The target is an EF-hand domain-containing protein from Drosophila.

Target sequence: MGTAASRHLSAQELIEIQVESGFSLPRIDYLYGLYQSLDRDSEDRVLRSELLRVPPVARHPLAERLVDALLHPSLGFRHFVRGLAHFRRSEPLERKLAAMLLLFDEDGDGLLSAEQCHALLVRLPATRRELRAMRWRLNQLLAEKSPEMSPDSCKLDTEDFAYITRGLDLEQSLSLRFH

Starting minibinder: LTEPEREAFRRLYDYFEPIFDDLERRFSARGSGEEKRRLVFEGAANVERYFEAKRRLDEAVARAAQ

Folding the sequences together gives this model.
Amino acid sequence: MGTAASRHLSAQELIEIQVESGFSLPRIDYLYGLYQSLDRDSEDRVLRSELLRVPPVARHPLAERLVDALLHPSLGFRHFVRGLAHFRRSEPLERKLAAMLLLFDEDGDGLLSAEQCHALLVRLPATRRELRAMRWRLNQLLAEKSPEMSPDSCKLDTEDFAYITRGLDLEQSLSLRFH
Amino acid sequence: LTEPEREAFRRLYDYFEPIFDDLERRFSARGSGEEKRRLVFEGAANVERYFEAKRRLDEAVARAAQ
């Protein structure tokens, strides 16, 4: 068993990760093999550029911010899996939106500034017309929250973002694609 | 999409594109904060009109595909 160079997750570890993440056992095994291929010395020292090339990450519209979140505060396989789990296909839209906001939320309070929201919107896989519409909705929310539309006084939460993005298929767009 | 369906979407886009072009031009122009605020609410109202019209077309296309 231990004569092979590779590490294996115990059955107990696999079950714990399945409960934590909601991924299937075959998916966790796949992710572990992939993670091991990048973490050659088993010290959790995987480069940002290498994580960006992980296929389900590379295909994701928020890949760069996702990788930054996977590296913070420190990388590890369970952290890697938990970070990806927020965007698994079966994750409810509301939870995907909350996870998305946290990727752009430098303070970690679940709220975005108008500037952070703009940065997020331009990364979404939206048509020109959809982005145009989202900008007007954002302008409306800013006007409602601040009569003078001051950028310093506005914070946006998940409910606000759900409104801004209504009509887009974000449930599909934010889902990890393993093929 | 069928040709009639493509034409319906084309008409939708042709109706709304000039409206949003005009709103953006007016919003970028010099104006009072009150004028810009009114434009924001006008823009948002037109976004809702656009999505309602688009939703109806999407539903009609989906029904025809069944």

All structures and changes in binding described here come from computation, not from experiment.

Q: Binder V40, in helix 2, rests against target N139 and Q140. What does V40A do?

A: Predicted binding is greatly improved, and this becomes the working design. A40 keeps only N139. Binder F27 now reaches target N139 and binder R37 reaches target P147, while binder D21 and E24 lose their salt bridges to target R132. The smaller side chain may let its neighbours settle closer.

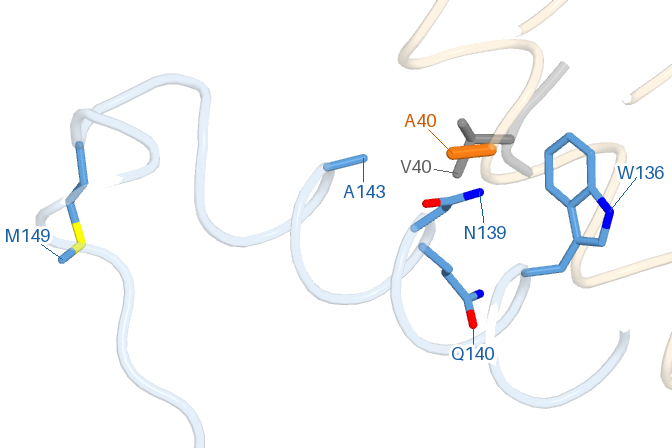
V40A near target W136, N139 and Q140, with the old side chain gray, the new one orange and target residues blue. Dashes in these pictures mark polar contacts in a single prediction; the text goes by what most predictions agree on, which may be fewer bonds.

Q: Next along helix 2, F41 lies against target Q140 and E144. How does F41H compare?

A: It underperforms in silico. H41 retains only E144, and binder R37 loses its hydrogen bond to target A143, although the D21 and E24 salt bridges return. The smaller, more polar ring probably covers this patch less well.

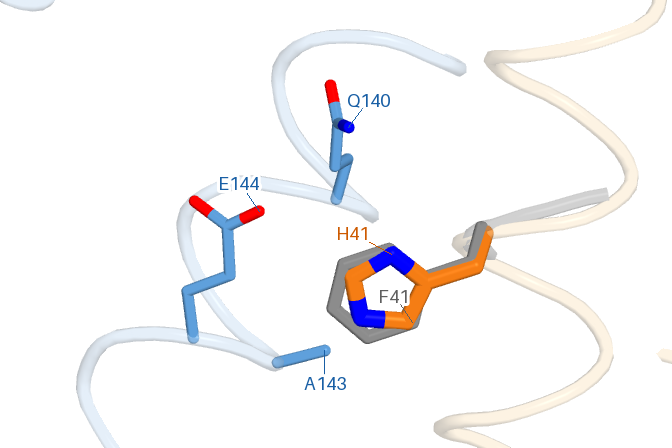
F41H beside target Q140, A143 and E144.

Q: E17, in binder helix 1, forms salt bridges with target R129 and R132. What follows from E17M?

A: Predicted binding is sharply reduced. The binder adopts a different pose, with M17 against target P26 and R27. Losing the negative charge likely removes an anchor to the arginines.

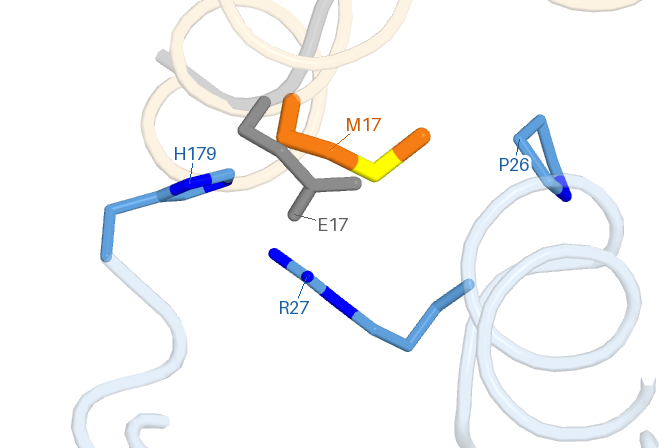
E17M in an overlay of both binders, with target P26, R27 and H179.

Q: F27, also in binder helix 1, contacts target W136 and N139. How does F27N fare?

A: It is far inferior by the score. The pose changes, and N27 finds no lasting partner. A short, polar amide seems a poor replacement for an aromatic ring beside tryptophan.

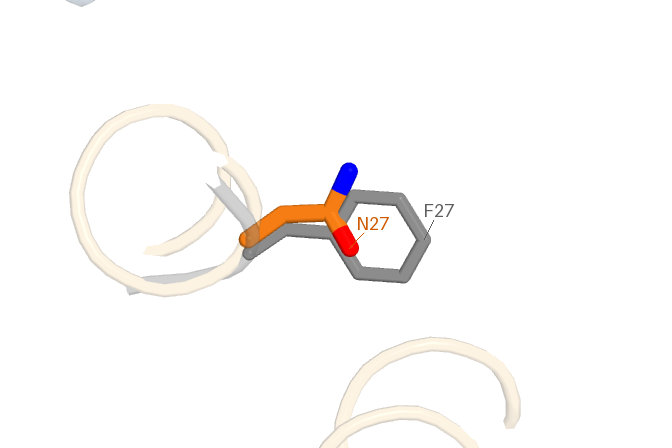
F27N in an overlay of both binders.

Q: Y50, in binder helix 2, only grazes target R129. What is the effect of Y50D?

A: The variant is expected to be a much weaker binder, and it cannot be placed reliably on the target. So faint a contact does not explain this; the tyrosine may support the binder's own fold.

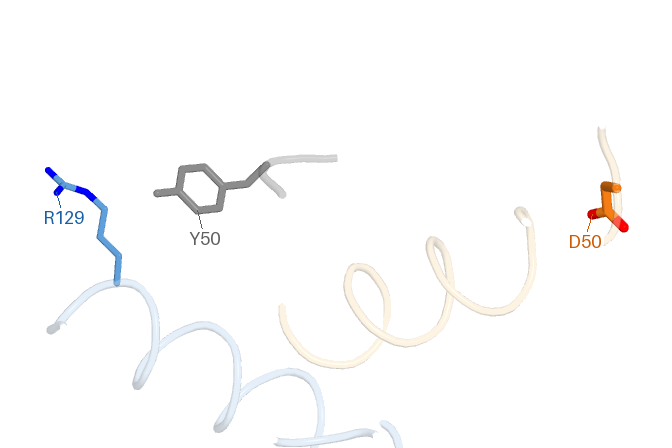
Y50D laid onto the working design's pose, near target R129.

Q: E48, in binder helix 2, pairs its charge with target R137 and R166. What happens with E48F?

A: It underperforms badly in silico, and no dependable pose emerges. A bulky, uncharged ring probably suits these arginines poorly.

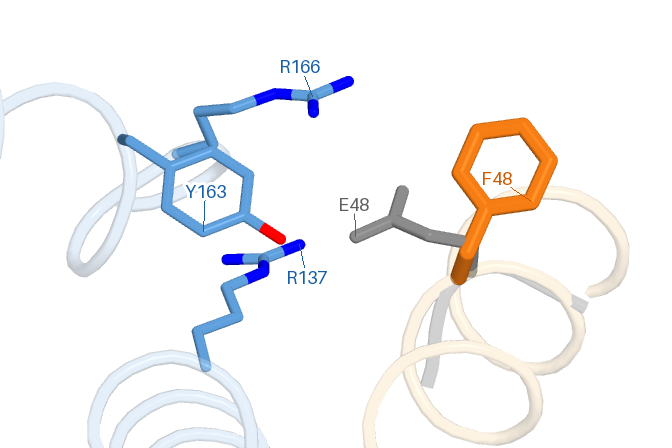
E48F laid onto the working design's pose, with target R137, Y163 and R166.

Q: R37, in binder helix 2, touches target A143 and P147 and hydrogen-bonds to the A143 backbone. What does R37F bring?

A: Predicted binding is greatly reduced. F37 touches the same residues, and the D21 and E24 salt bridges reappear, but the ring cannot donate the hydrogen bond. That bond, near the end of a target helix, is likely an important anchor.

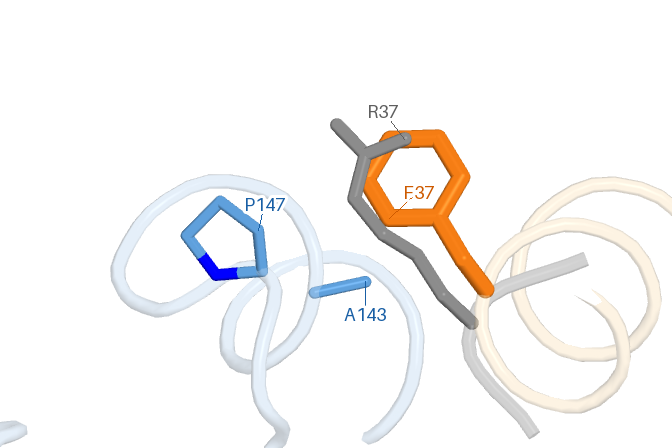
R37F beside target A143 and P147.

Q: V47, in binder helix 2, sits against target A133 and W136. How does V47S compare?

A: A much weaker binder is expected, and its placement is uncertain. Serine, small and polar, presumably fails to cover this hydrophobic spot.

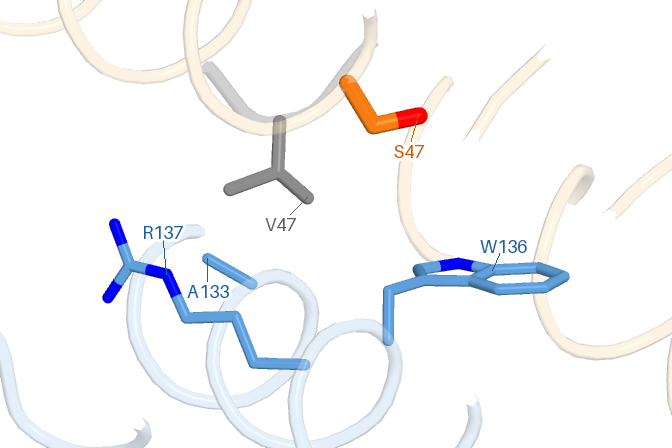
V47S laid onto the working design's pose, with target A133, W136 and R137.

Q: This round returns to binder F27, against target W136 and N139. What does F27Y do?

A: Predicted binding is essentially unchanged, so the working design keeps F27. Y27 makes the same contacts, and the D21 and E24 salt bridges return without evident benefit. Taken with F27N, this suggests that the ring matters and an added hydroxyl is tolerated.

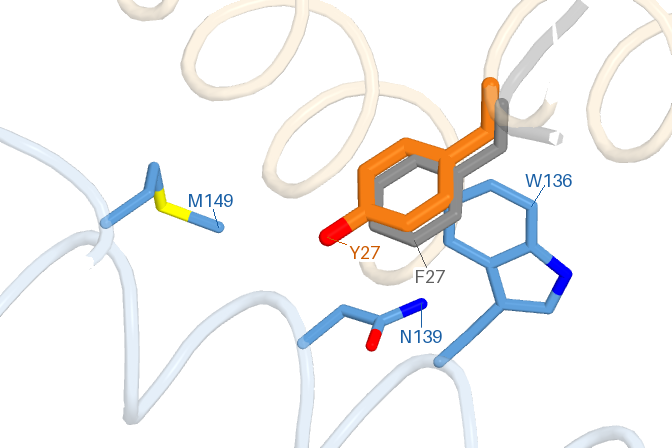
F27Y with target W136, N139 and M149.

Q: A44, in binder helix 2, meets target Q140. How does A44F fare?

A: By the score it is far inferior, and it has no reliable pose. There is probably too little room between the helices of binder and target for a phenyl ring.

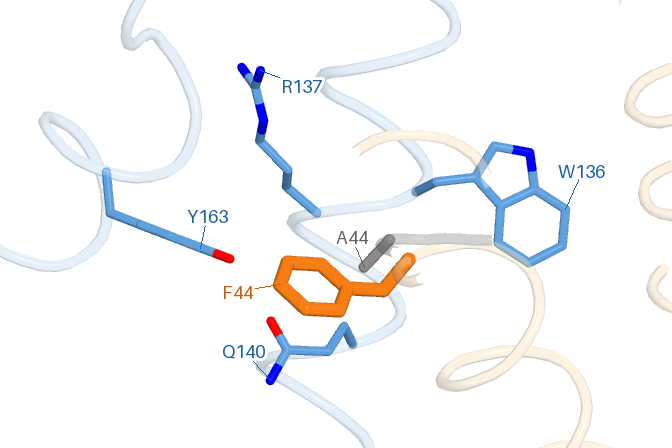
A44F laid onto the working design's pose, among target W136, R137, Q140 and Y163.

Q: F20, in binder helix 1, leans on target R132 and W136. What follows from F20Q?

A: Predicted binding is strongly reduced. Q20 hydrogen-bonds to W136 but gives up the ring's packing. The polar contact apparently cannot make up for the lost nonpolar surface.

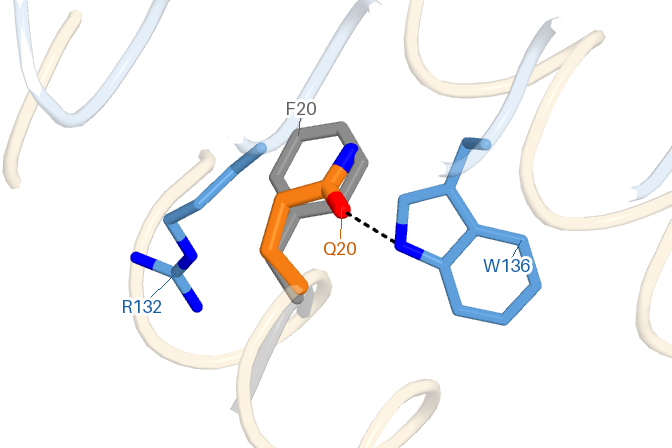
F20Q beside target R132 and W136.

Q: Binder F41 still contacts target Q140 and E144. What is the effect of F41L?

A: The variant is expected to be a weaker binder. L41 merely brushes Q140, which suggests that hydrophobicity without the ring's reach and flat face is not enough.

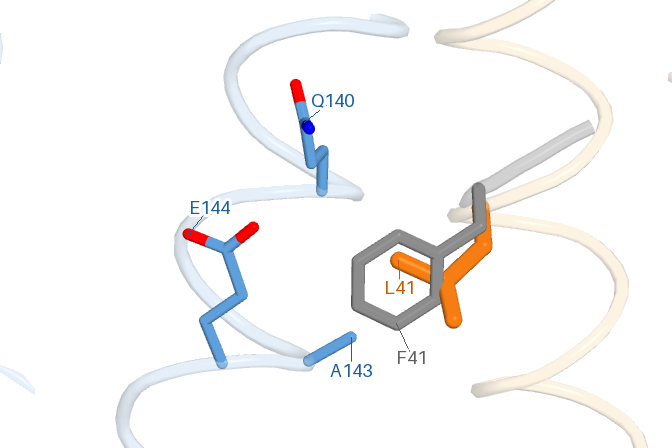
F41L with target Q140, A143 and E144.

Q: And F41K, which puts a positive charge by the same target Q140 and E144?

A: It underperforms by a wide margin in silico. K41 holds no consistent contact, even with acidic E144, and binder R37 loses its hydrogen bond to target A143. The flexible, charged chain may prefer solvent.

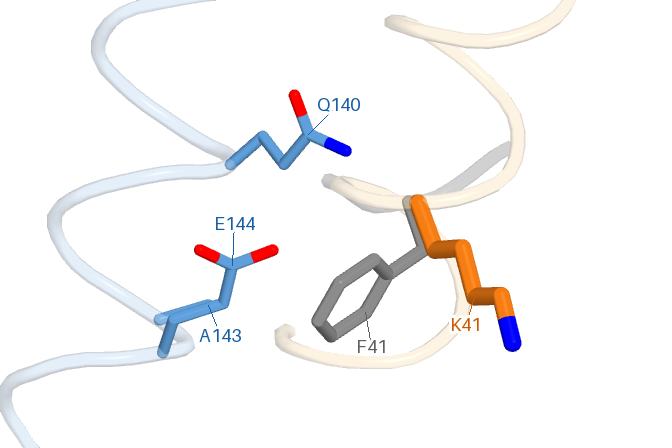
F41K near target Q140, A143 and E144.

Q: How does F41R, with a flat guanidinium group replacing the ring by target Q140 and E144, compare?

A: Predicted binding is greatly reduced here too. R41 does not settle on the target. This patch appears to favor neutral packing over charge pairing.

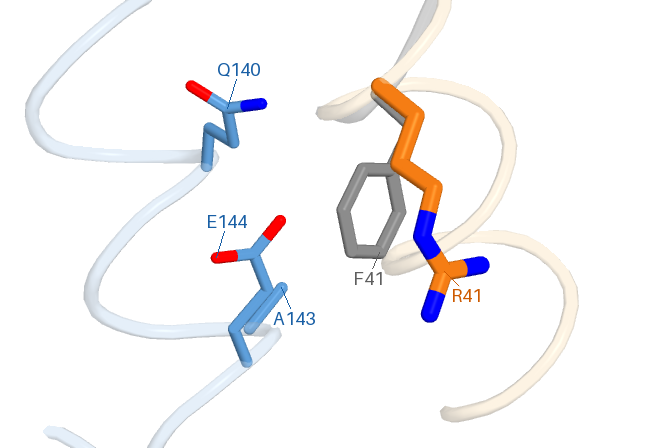
F41R alongside target Q140, A143 and E144.

Q: F51, in binder helix 2, lies against target A133 and R137. What happens with F51D?

A: It outperforms the working design in silico, and the substitution is carried forward with V40A. D51 forms a salt bridge with R137, while binder E48 loses its own bridge to that arginine. Position 51 may be the better place from which to pair with it.

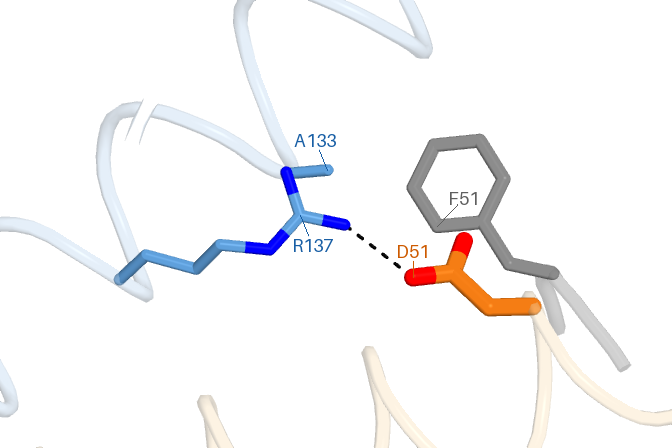
F51D beside target A133 and R137.

Q: G31, in the loop between the binder's helices, has no regular contact with the target. What does G31T do?

A: The variant is far inferior by the score and cannot be placed with confidence. Interface contacts do not explain this. Glycine may allow a backbone turn that branched threonine resists.

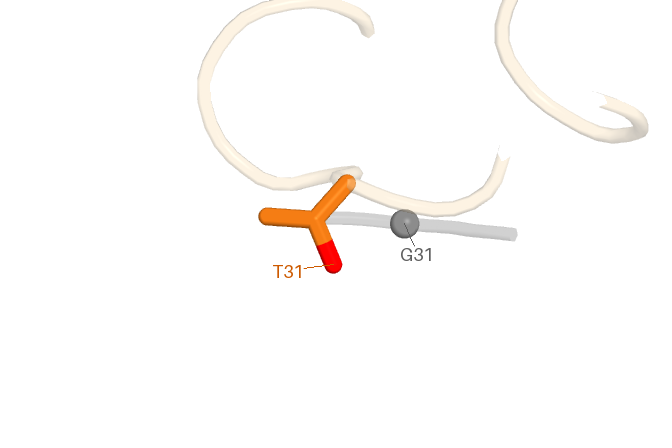
G31T laid onto the working design's pose.

Q: Binder E17 now forms salt bridges with target R128, R129 and R132. How does E17D fare?

A: Predicted binding is about the same, and E17 stays. The shorter D17 loses R128 but keeps R129 and R132. Together with E17M, this suggests that charge matters more than length here.

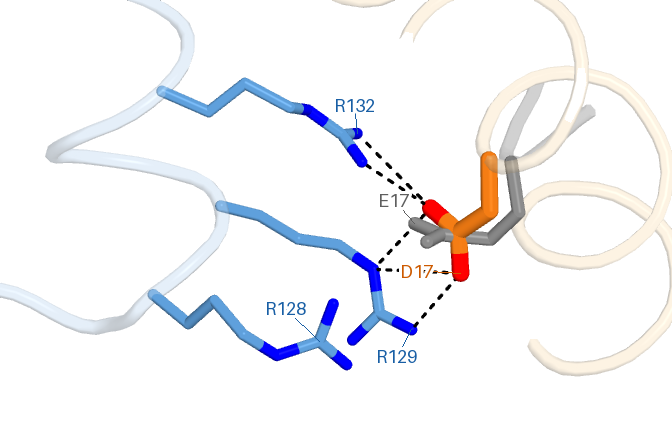
E17D with target R128, R129 and R132.

The best design in the series carries V40A and F51D. Its interface is predicted with confidence, and it is expected to be a much stronger binder than the start.

Final sequence: LTEPEREAFRRLYDYFEPIFDDLERRFSARGSGEEKRRLAFEGAANVERYDEAKRRLDEAVARAAQ

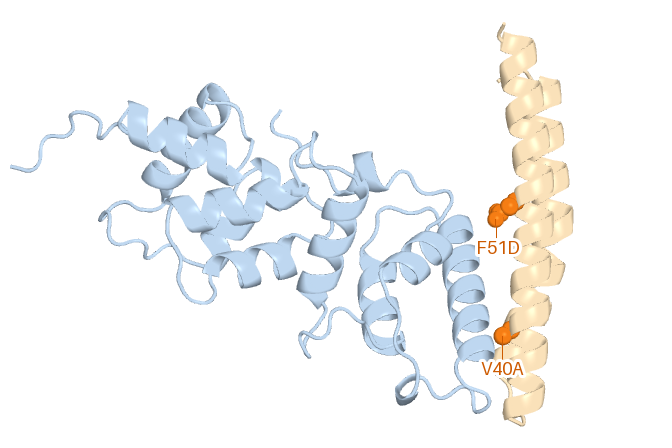
The final complex, with the target pale blue, the binder pale orange and the side chains from V40A and F51D as orange spheres.

The predictions favor a binder whose helices match both the charged and the nonpolar parts of the target's helical stretch from R128 to E144. Around target W136, they favor aromatic rings at binder positions 20 and 27, with phenylalanine or tyrosine serving at 27, and a nonpolar valine at 47. Facing target N139 and Q140, they favor small side chains, with alanine at binder positions 40 and 44. Binder position 41 does best with phenylalanine among the residues tried, and position 37 with an arginine that can hydrogen-bond to the backbone of target A143.

Acidic side chains are favored at binder position 17, facing target R129 and R132, and at binder position 51, facing target R137. Not every salt bridge seems to matter, since those from binder D21 and E24 come and go without accompanying any predicted gain. The predictions disfavor polar replacements for the packing around target W136 and, in the binder, bulk at 44, positive charge at 41 and nonpolar residues at 17 or 48. They also favor keeping binder G31 and Y50, which hardly meet the target but may hold the binder in shape.